# Side-chain swaps in a nanobody against a HicA-family toxin

Our target was an addiction module toxin of the HicA family: MPDRFPAVTDRDVIRVLRKLGFEFYRQAKGSHEVWRRTSDGRHTIVPRHRGKIIKRRTLKSILDDIGLTVEEFRGLL

Our starting binder was a nanobody of 122 residues: QVQLVESGGALVQPGGSLRLSCAASGFSVSTYSMRWYRQAPGKEREWVATIFNVGDVTAYEDSVKGRFTISRDDARNTVYLQMNSLKPEDTAVYYCAKVDQYRGSTVRTLSWGQGTQVTVSS

In silico complex, binder last:
């Protein structure tokens, strides 16, 4: 129930990250970008694959890093 | 120690408006994410809205988007829920909640108020 994840792209995730005060920080290995929020120092890693749906496990990891529930994530889309 | 007191619930006609208040003590509303939940008769308590402790970022459950607005007044240590275009399905006891702790992407602990009744009926 609370773990049902929406199908979203990297652009959707980044839009939510920006709403929450995250900014691009640096390029990491491969297509991965590090996004960081200065106010509390949290960061997460977003794989950039144009047109692809973010894997459920990857989305969960991003939400865990930033302390956001799936329901709140949906509400910010 | 931590205390949340909701008020403003009333009987109102469909299409009407209400503003709920949640007066907090024992902590600052600006340092924690604050949420509104509601529980209709015979249903589980459901999330309605969050105001995050980072800026004034807000998130809403789909059925209330565009009609409800969560806000806070740091000086009065109070969280509000402005409810417009009310519908009979909005009838519920509304609860204010302080998010004490997340565990990853889940809420681990909440502190609750006692609730305020909103009834939307012709």
């Amino acid at each position: 129930m609370p773990d049902r994840f929406p199908a979203v792209t990297d652009r959707d995730v980044i839009r939510v990250l920006r709403k929450l005060g995250f900014e691009f920080y640096r390029q990491a290995k491969g297509s991965h970008e590090v996004w960081r929020r200065t106010s509390d120092g949290r960061h997460t890693i977003v794989p950039r694959h144009r047109g692809k749906i973010i894997k459920r496990r990857t989305l969960k990891s991003i939400l865990d890093d930033i302390g956001l529930t799936v329901e709140e994530f949906r509400g910010l889309l | 120690q931590v205390q949340l007191v909701e008020s403003g619930g009333a009987l109102v006609q469909p299409g009407g408006s209400l503003r709920l208040s949640c007066a907090a003590s024992g902590f600052s509303v600006s340092t924690y994410s604050m949420r509104w939940y509601r529980q209709a008769p015979g249903k589980e308590r459901e999330w309605v809205a969050t105001i995050f402790n980072v800026g004034d970022v807000t998130a809403y459950e789909d059925s209330v988007k565009g009609r409800f607005t969560i806000s806070r007044d740091d000086a009065r240590n109070t969280v509000y829920l402005q409810m417009n275009s009310l519908k009979p399905e909005d009838t519920a006891v509304y609860y204010c909640a302080k998010v004490d702790q997340y565990r990853g992407s889940t809420v681990r602990t909440l502190s609750w108020g006692q609730g305020t009744q909103v009834t939307v009926s012709s």

Let's begin with the site, numbering each chain sequentially rather than by an antibody scheme. The binder's Phe52, in CDR2, lay against the target's Leu20, Leu68, Glu72 and Leu76. Glu72 also formed a salt bridge with the binder's Arg35 and hydrogen bonds with its Thr50 and Tyr102. CDR3 reached along the target from Leu63 to Thr69.

All structures and binding outcomes here were computed rather than measured. Each variant was built on the best design so far, which we'll call the reference, and compared with it.

## V54W and A59N

After the CDR2 swaps V54W and A59N, predicted binding was far worse than that of the reference. Val54 had rested against the target's Arg37, and Ala59 against its Gly75 and Leu76. The variant could not be placed reliably. Either larger side chain may have crowded the interface, but this pair could not tell us which.

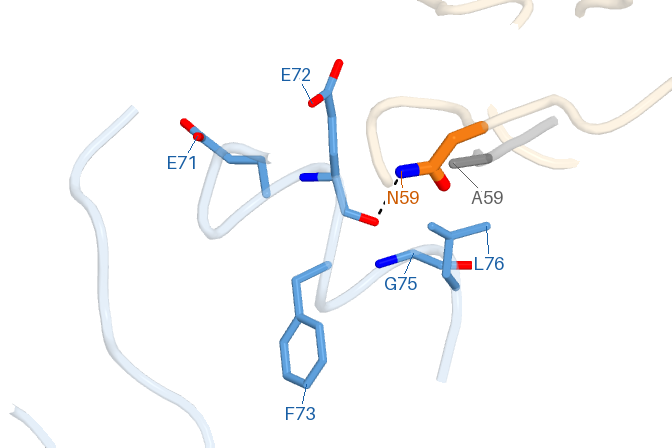
A59N is shown with target Glu71, Glu72, Phe73, Gly75 and Leu76, with the old side chain gray, the new one orange and target residues blue. In every panel, a dashed line is a polar contact in that particular model; some don't hold up in repeat predictions, and the text doesn't count them.

## F52G

For F52G, the prediction was that binding went sharply down. Glycine removed the CDR2 ring that had met the target's leucines and Glu72, and no dependable pose emerged. Burying that hydrophobic surface was probably a major support for the complex.

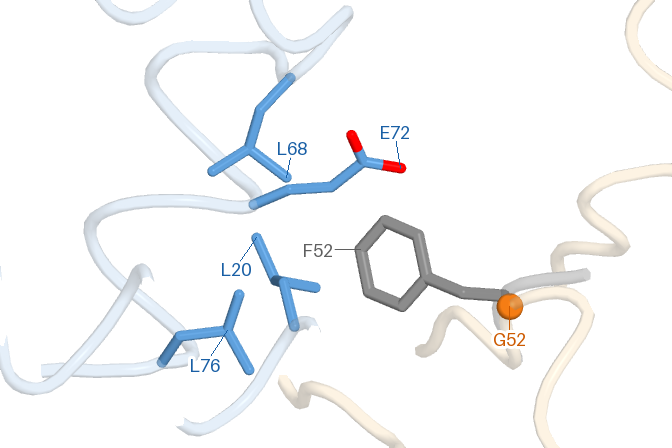
F52G is laid onto the earlier design's pose, beside target Leu20, Leu68, Glu72 and Leu76.

## Y102P

Introduced into CDR3, Y102P improved predicted binding and gave us a new reference. Tyrosine had touched the target's Gly67 and Thr69 and hydrogen-bonded to Glu72, whereas proline only grazed its Arg42. But the pose shifted: the binder's Gln101 gained hydrogen bonds to target Arg42 and Asp64, and binder Arg103 to the backbone of target Asp40, while the binder's Val57 and Ser105 lost contacts. Proline restricts the backbone, so it may have favored a better-fitting loop shape.

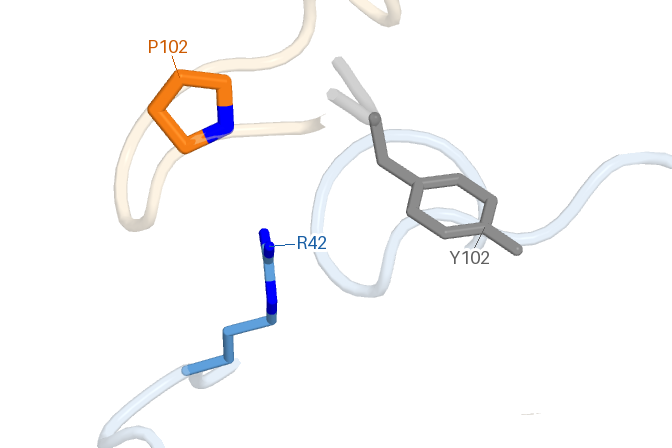
Y102P is shown near target Arg42, with the old binder laid onto the new pose.

## A59N

With A59N alone, modelled binding was far worse than the reference's. This CDR2 alanine had sat against the target's Gly75 and Leu76, and asparagine left no trustworthy pose. A larger, polar group probably suited that close, nonpolar contact poorly.

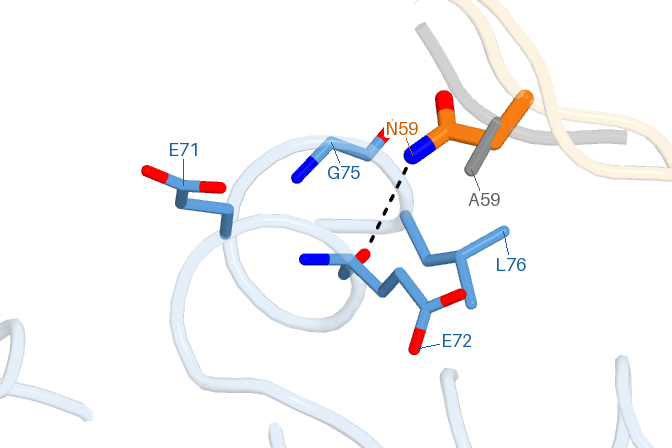
A59N is shown with target Glu71, Glu72, Gly75 and Leu76.

## A59L and Q101H

The computed call for A59L in CDR2 with Q101H in CDR3 was that binding went down. Leu59 kept alanine's partners and added target Glu72. His101 hydrogen-bonded to that same glutamate, giving up glutamine's bond to the target's Asp64 backbone. The pose moved, and despite new contacts elsewhere, the binder's Trp47 left target Glu71 and Glu72, and its Thr50 lost a hydrogen bond. We cannot assign the cost to either swap alone.

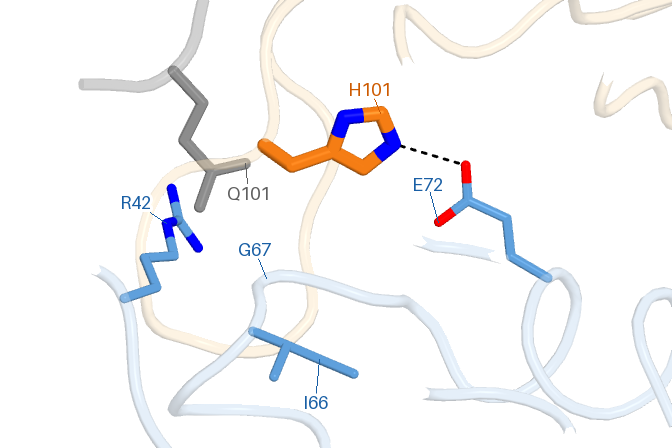
Q101H is shown with target Arg42, Ile66, Gly67 and Glu72, the old binder laid onto the new pose.

## Q101M

Placed in CDR3, Q101M strengthened predicted binding and was carried forward. Methionine lost glutamine's hydrogen bond to the target's Asp64 backbone, but kept the contacts with its Arg42 and also leaned on its Gly67. The backbones of binder Pro102 and Ser105 gained hydrogen bonds to that arginine. A flexible, nonpolar chain may have helped the loop settle.

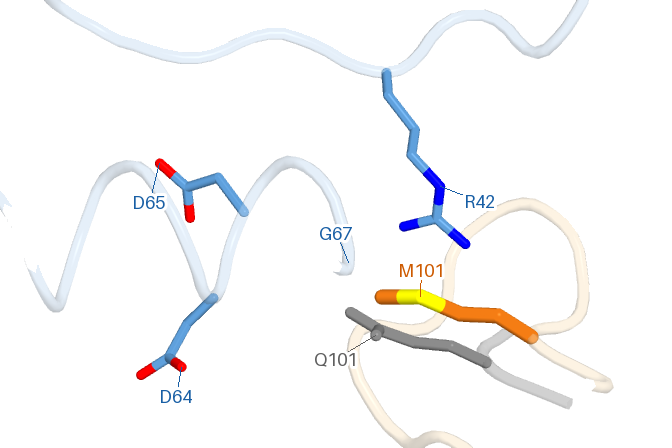
Q101M is shown among target Arg42, Asp64, Asp65 and Gly67.

## F52L and S105G

After F52L in CDR2 and S105G in CDR3, expected binding was far below that of the reference. Of the ring's former target partners, Leu52 reached only Leu68, while Gly105 preserved the backbone hydrogen bond to target Arg42. That points toward the lost ring, although the swaps were not separated.

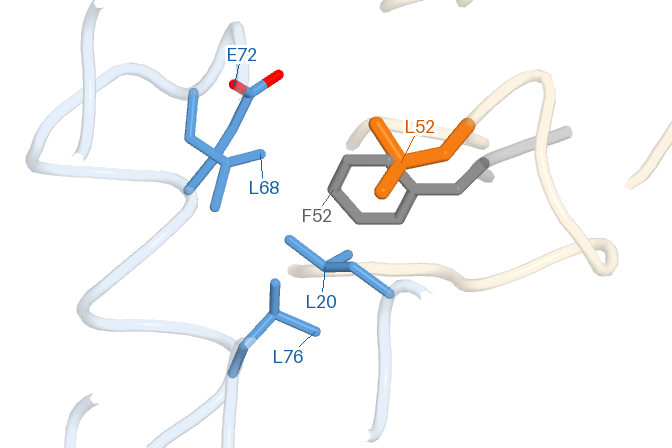
F52L is shown facing target Leu20, Leu68, Glu72 and Leu76.

## T50F

For T50F, in CDR2, the forecast was a steep fall in binding. Phenylalanine touched the target's Leu68 but gave up threonine's hydrogen bond to Glu72. The binder's Phe52 also came away from target Leu68, Glu72 and Leu76, as though the new ring had displaced it. A new salt bridge from binder Arg108 to that glutamate evidently did not compensate.

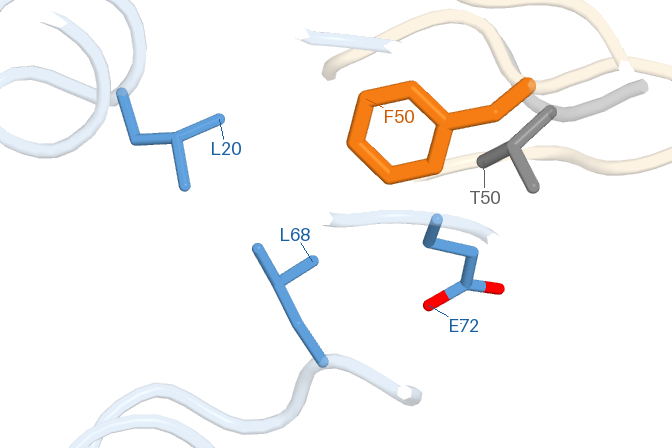
T50F is shown with target Leu20, Leu68 and Glu72.

## M101Y

Introduced into CDR3, M101Y greatly impaired predicted binding. Tyrosine reached the target's Leu68 and hydrogen-bonded to Glu72, but no longer lay against Arg42 as methionine had. The binder's Pro102 and Ser105 lost their backbone bonds to that arginine too. The added contacts apparently mattered less than the loop arrangement they replaced.

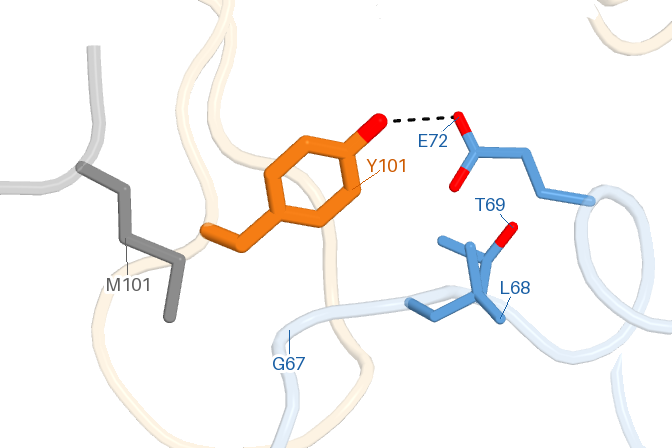
M101Y is shown with target Gly67, Leu68, Thr69 and Glu72, the old binder laid onto the new pose.

## S33N and T106R

With S33N in CDR1 and T106R in CDR3, computed binding was better than the reference's, and both swaps were kept. Thr106 had only brushed the target's Asp64 and Asp65. Arginine, long and positively charged, lay along Asp64 and formed a salt bridge with Asp65. Binder position 33 made no lasting contact before or after. Charge pairing is thus the likelier explanation, though neither swap was tested alone.

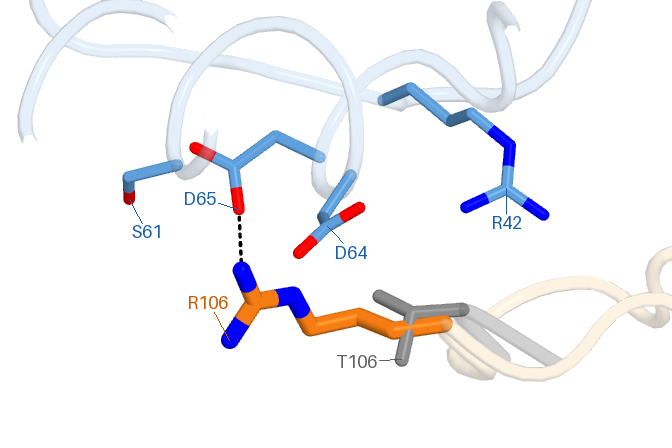
T106R is shown with target Arg42, Ser61, Asp64 and Asp65.

## V54D and A59Q

The call for V54D with A59Q, both in CDR2, was that predicted binding dropped heavily. In the reference, Val54 touched target Leu20 and Arg37, and Ala59 touched target Gly75 and Leu76. The variant found no convincing placement. Burying polar groups is costly, and either swap could have paid that price.

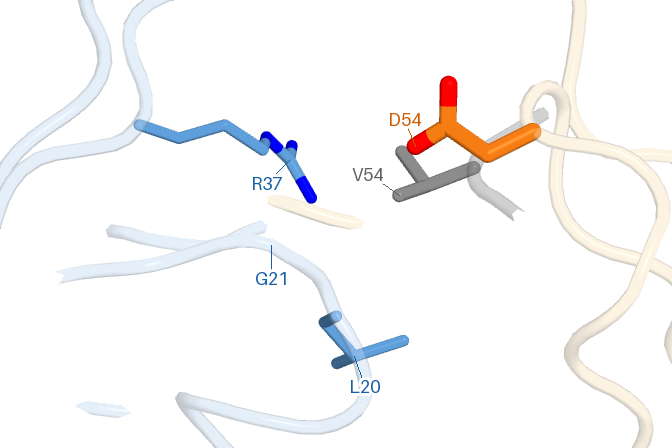
V54D is laid onto the earlier design's pose, near target Leu20, Gly21 and Arg37.

## M101Y on the updated reference

In the binder now carrying Asn33 and Arg106, M101Y again severely weakened modelled binding. Tyrosine traded methionine's side-chain contact with target Arg42 for Leu68 and Glu72. The pose shifted, and the binder's Pro102, Arg103 and Ser105 lost hydrogen bonds to the target's Arg42 or Asp40. Once more, the ring seemed to unsettle the loop.

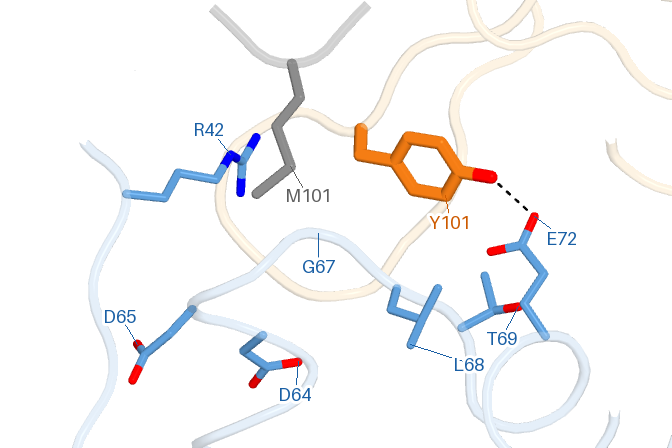
M101Y is shown among target Arg42, Asp64, Asp65, Gly67, Leu68, Thr69 and Glu72.

## R35Q

After R35Q, in CDR1, predicted binding was worse than that of the reference. The salt bridge to target Glu72 became a hydrogen bond from neutral glutamine. The binder's Arg108 picked up a salt bridge to that glutamate, so the decline suggests that the charge was more useful at position 35.

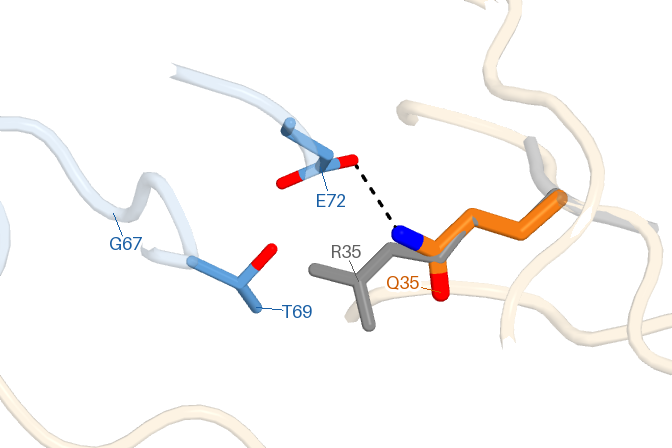
R35Q is shown with target Gly67, Thr69 and Glu72.

## M101Y and P102Y

For the CDR3 pair M101Y and P102Y, computed binding was down by a wide margin. Tyr101 touched target Arg42 and Gly67, but both swapped positions lost their backbone hydrogen bonds to Arg42. The binder's Arg103 and Arg108 also let go of target Asp40 and Gly67, respectively. Restoring the original Tyr102 thus did not rescue Tyr101.

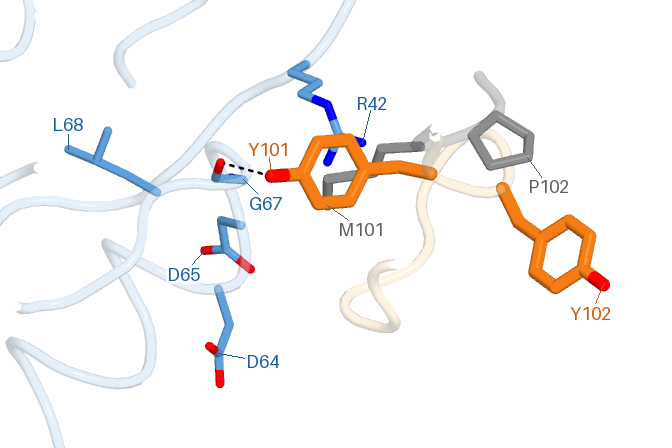
M101Y and P102Y are shown with target Arg42, Asp64, Asp65, Gly67 and Leu68.

## M101Q

Putting glutamine back into CDR3 with M101Q impaired predicted binding. The hydrogen bond to the target's Asp64 backbone returned, and the contact with its Gly67 disappeared. This agreed with the forward swap: methionine's nonpolar fit seemed worth more than that polar bond.

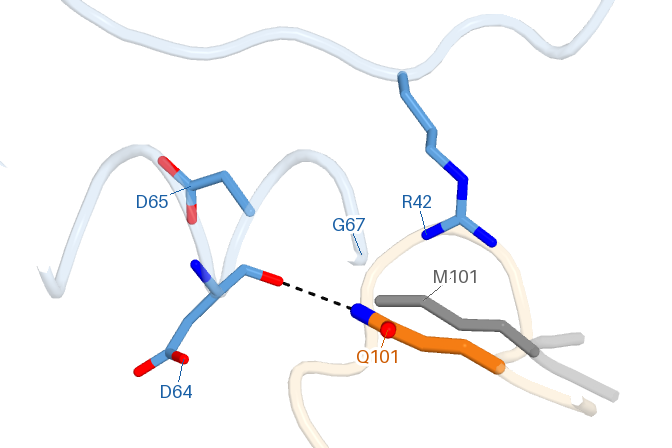
M101Q is shown beside target Arg42, Asp64, Asp65 and Gly67.

## F52P and M101V

With F52P in CDR2 and M101V in CDR3, expected binding was far poorer than the reference's. Phe52 had covered the target's leucines, and Met101 had spanned its Arg42 and Gly67. Both replacements were shorter and may have left gaps, but without a reliable pose we had no new contacts to inspect.

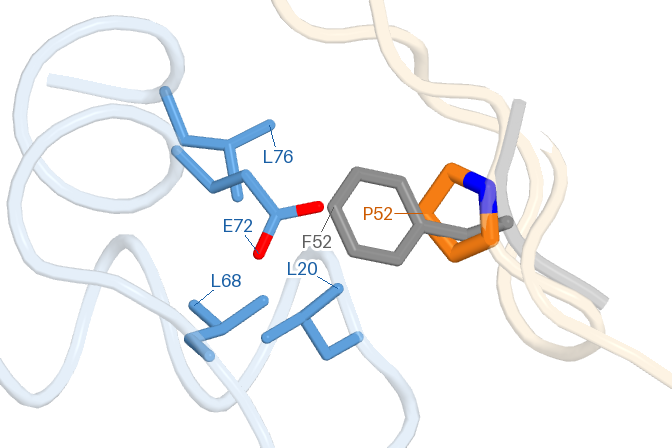
F52P is shown with target Leu20, Leu68, Glu72 and Leu76.

## R108K

The prediction for R108K, in CDR3, was flat, so the reference kept its arginine. Lysine met the target's Gly67 just as arginine had. Either long, positive side chain apparently served this contact.

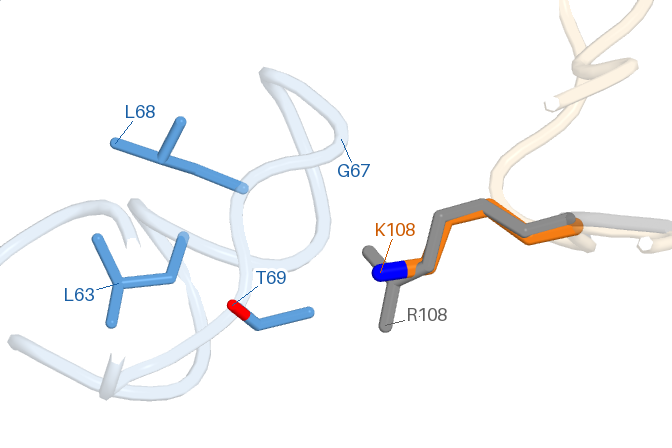
R108K is shown near target Leu63, Gly67, Leu68 and Thr69.

## R103P

Introduced into CDR3, R103P left modelled binding about the same and was not adopted. Arginine's hydrogen bond to the target's Asp40 backbone vanished, and proline merely skimmed its Arg42. That bond may have contributed little, or a stiffer loop may have offset its loss.

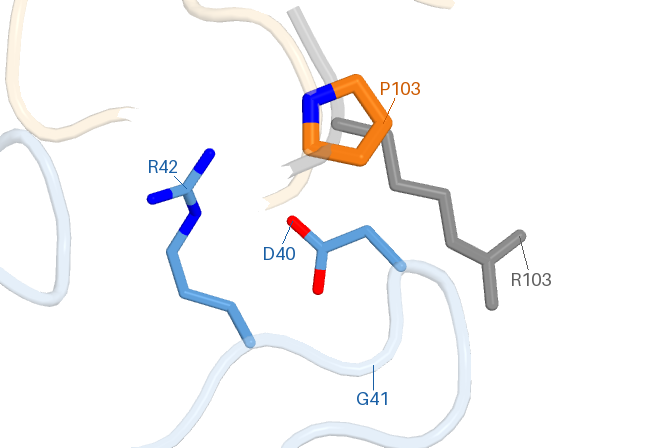
R103P is shown with target Asp40, Gly41 and Arg42.

## T58G

After T58G, in CDR2, predicted binding was far worse than that of the reference. Both residues scarcely reached target Leu76, so direct contact does not explain this. Elsewhere, amid some gains, binder Ala59 left target Gly75, and binder Met101 and Pro102 lost contacts with target Arg42. Glycine's flexibility may have disturbed how the nanobody sat.

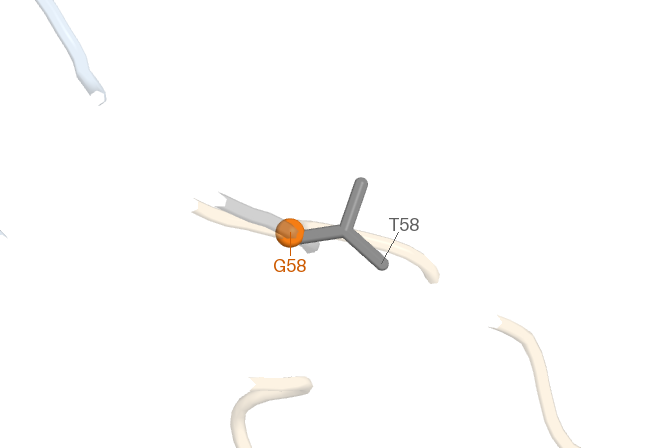
T58G is shown with no target residue close enough to be drawn.

## The resulting design

The best design overall carried S33N, Q101M, Y102P and T106R: QVQLVESGGALVQPGGSLRLSCAASGFSVSTYNMRWYRQAPGKEREWVATIFNVGDVTAYEDSVKGRFTISRDDARNTVYLQMNSLKPEDTAVYYCAKVDMPRGSRVRTLSWGQGTQVTVSS

It was predicted to bind far better than the start, and its interface was modelled with confidence.

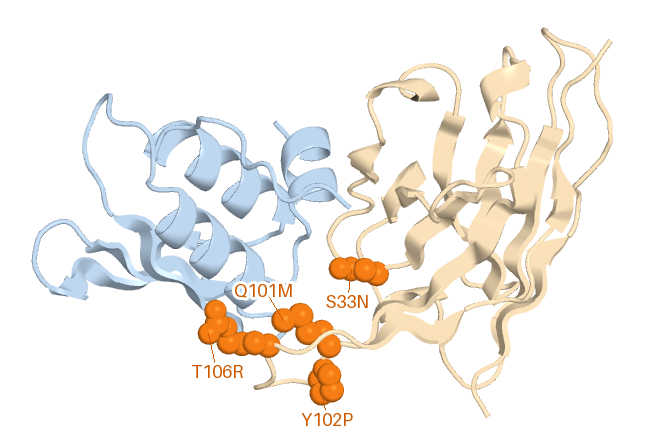
The whole final complex is shown with the target pale blue, the binder pale orange and the side chains that differ from the start as orange spheres.

## What this target wants from a binder

First, the predictions favored an aromatic ring at binder position 52, covering the target's Leu20, Leu68 and Leu76. Around it they favored keeping the binder's compact Thr50, Val54 and Ala59, although position 54 was never changed alone. The target's Glu72 was best served by a positive Arg35 and a hydrogen-bonding Thr50 on the binder, with framework Trp47 alongside.

In CDR3, they favored flexible, nonpolar methionine at 101 and proline at 102, in a loop whose backbone hydrogen-bonded to target Arg42. Arginine at 106, facing target Asp64 and Asp65, was favored together with binder Asn33. Positions 103 and 108 tolerated proline and lysine, respectively.

The predictions argued against shrinking the binder's Phe52, and against phenylalanine at 50, tyrosine at 101, asparagine at 59, glutamine at 35 or glycine at 58. Above all, they favored judging a swap by the whole interface, since a side chain could gain contacts of its own while its neighbors lost theirs.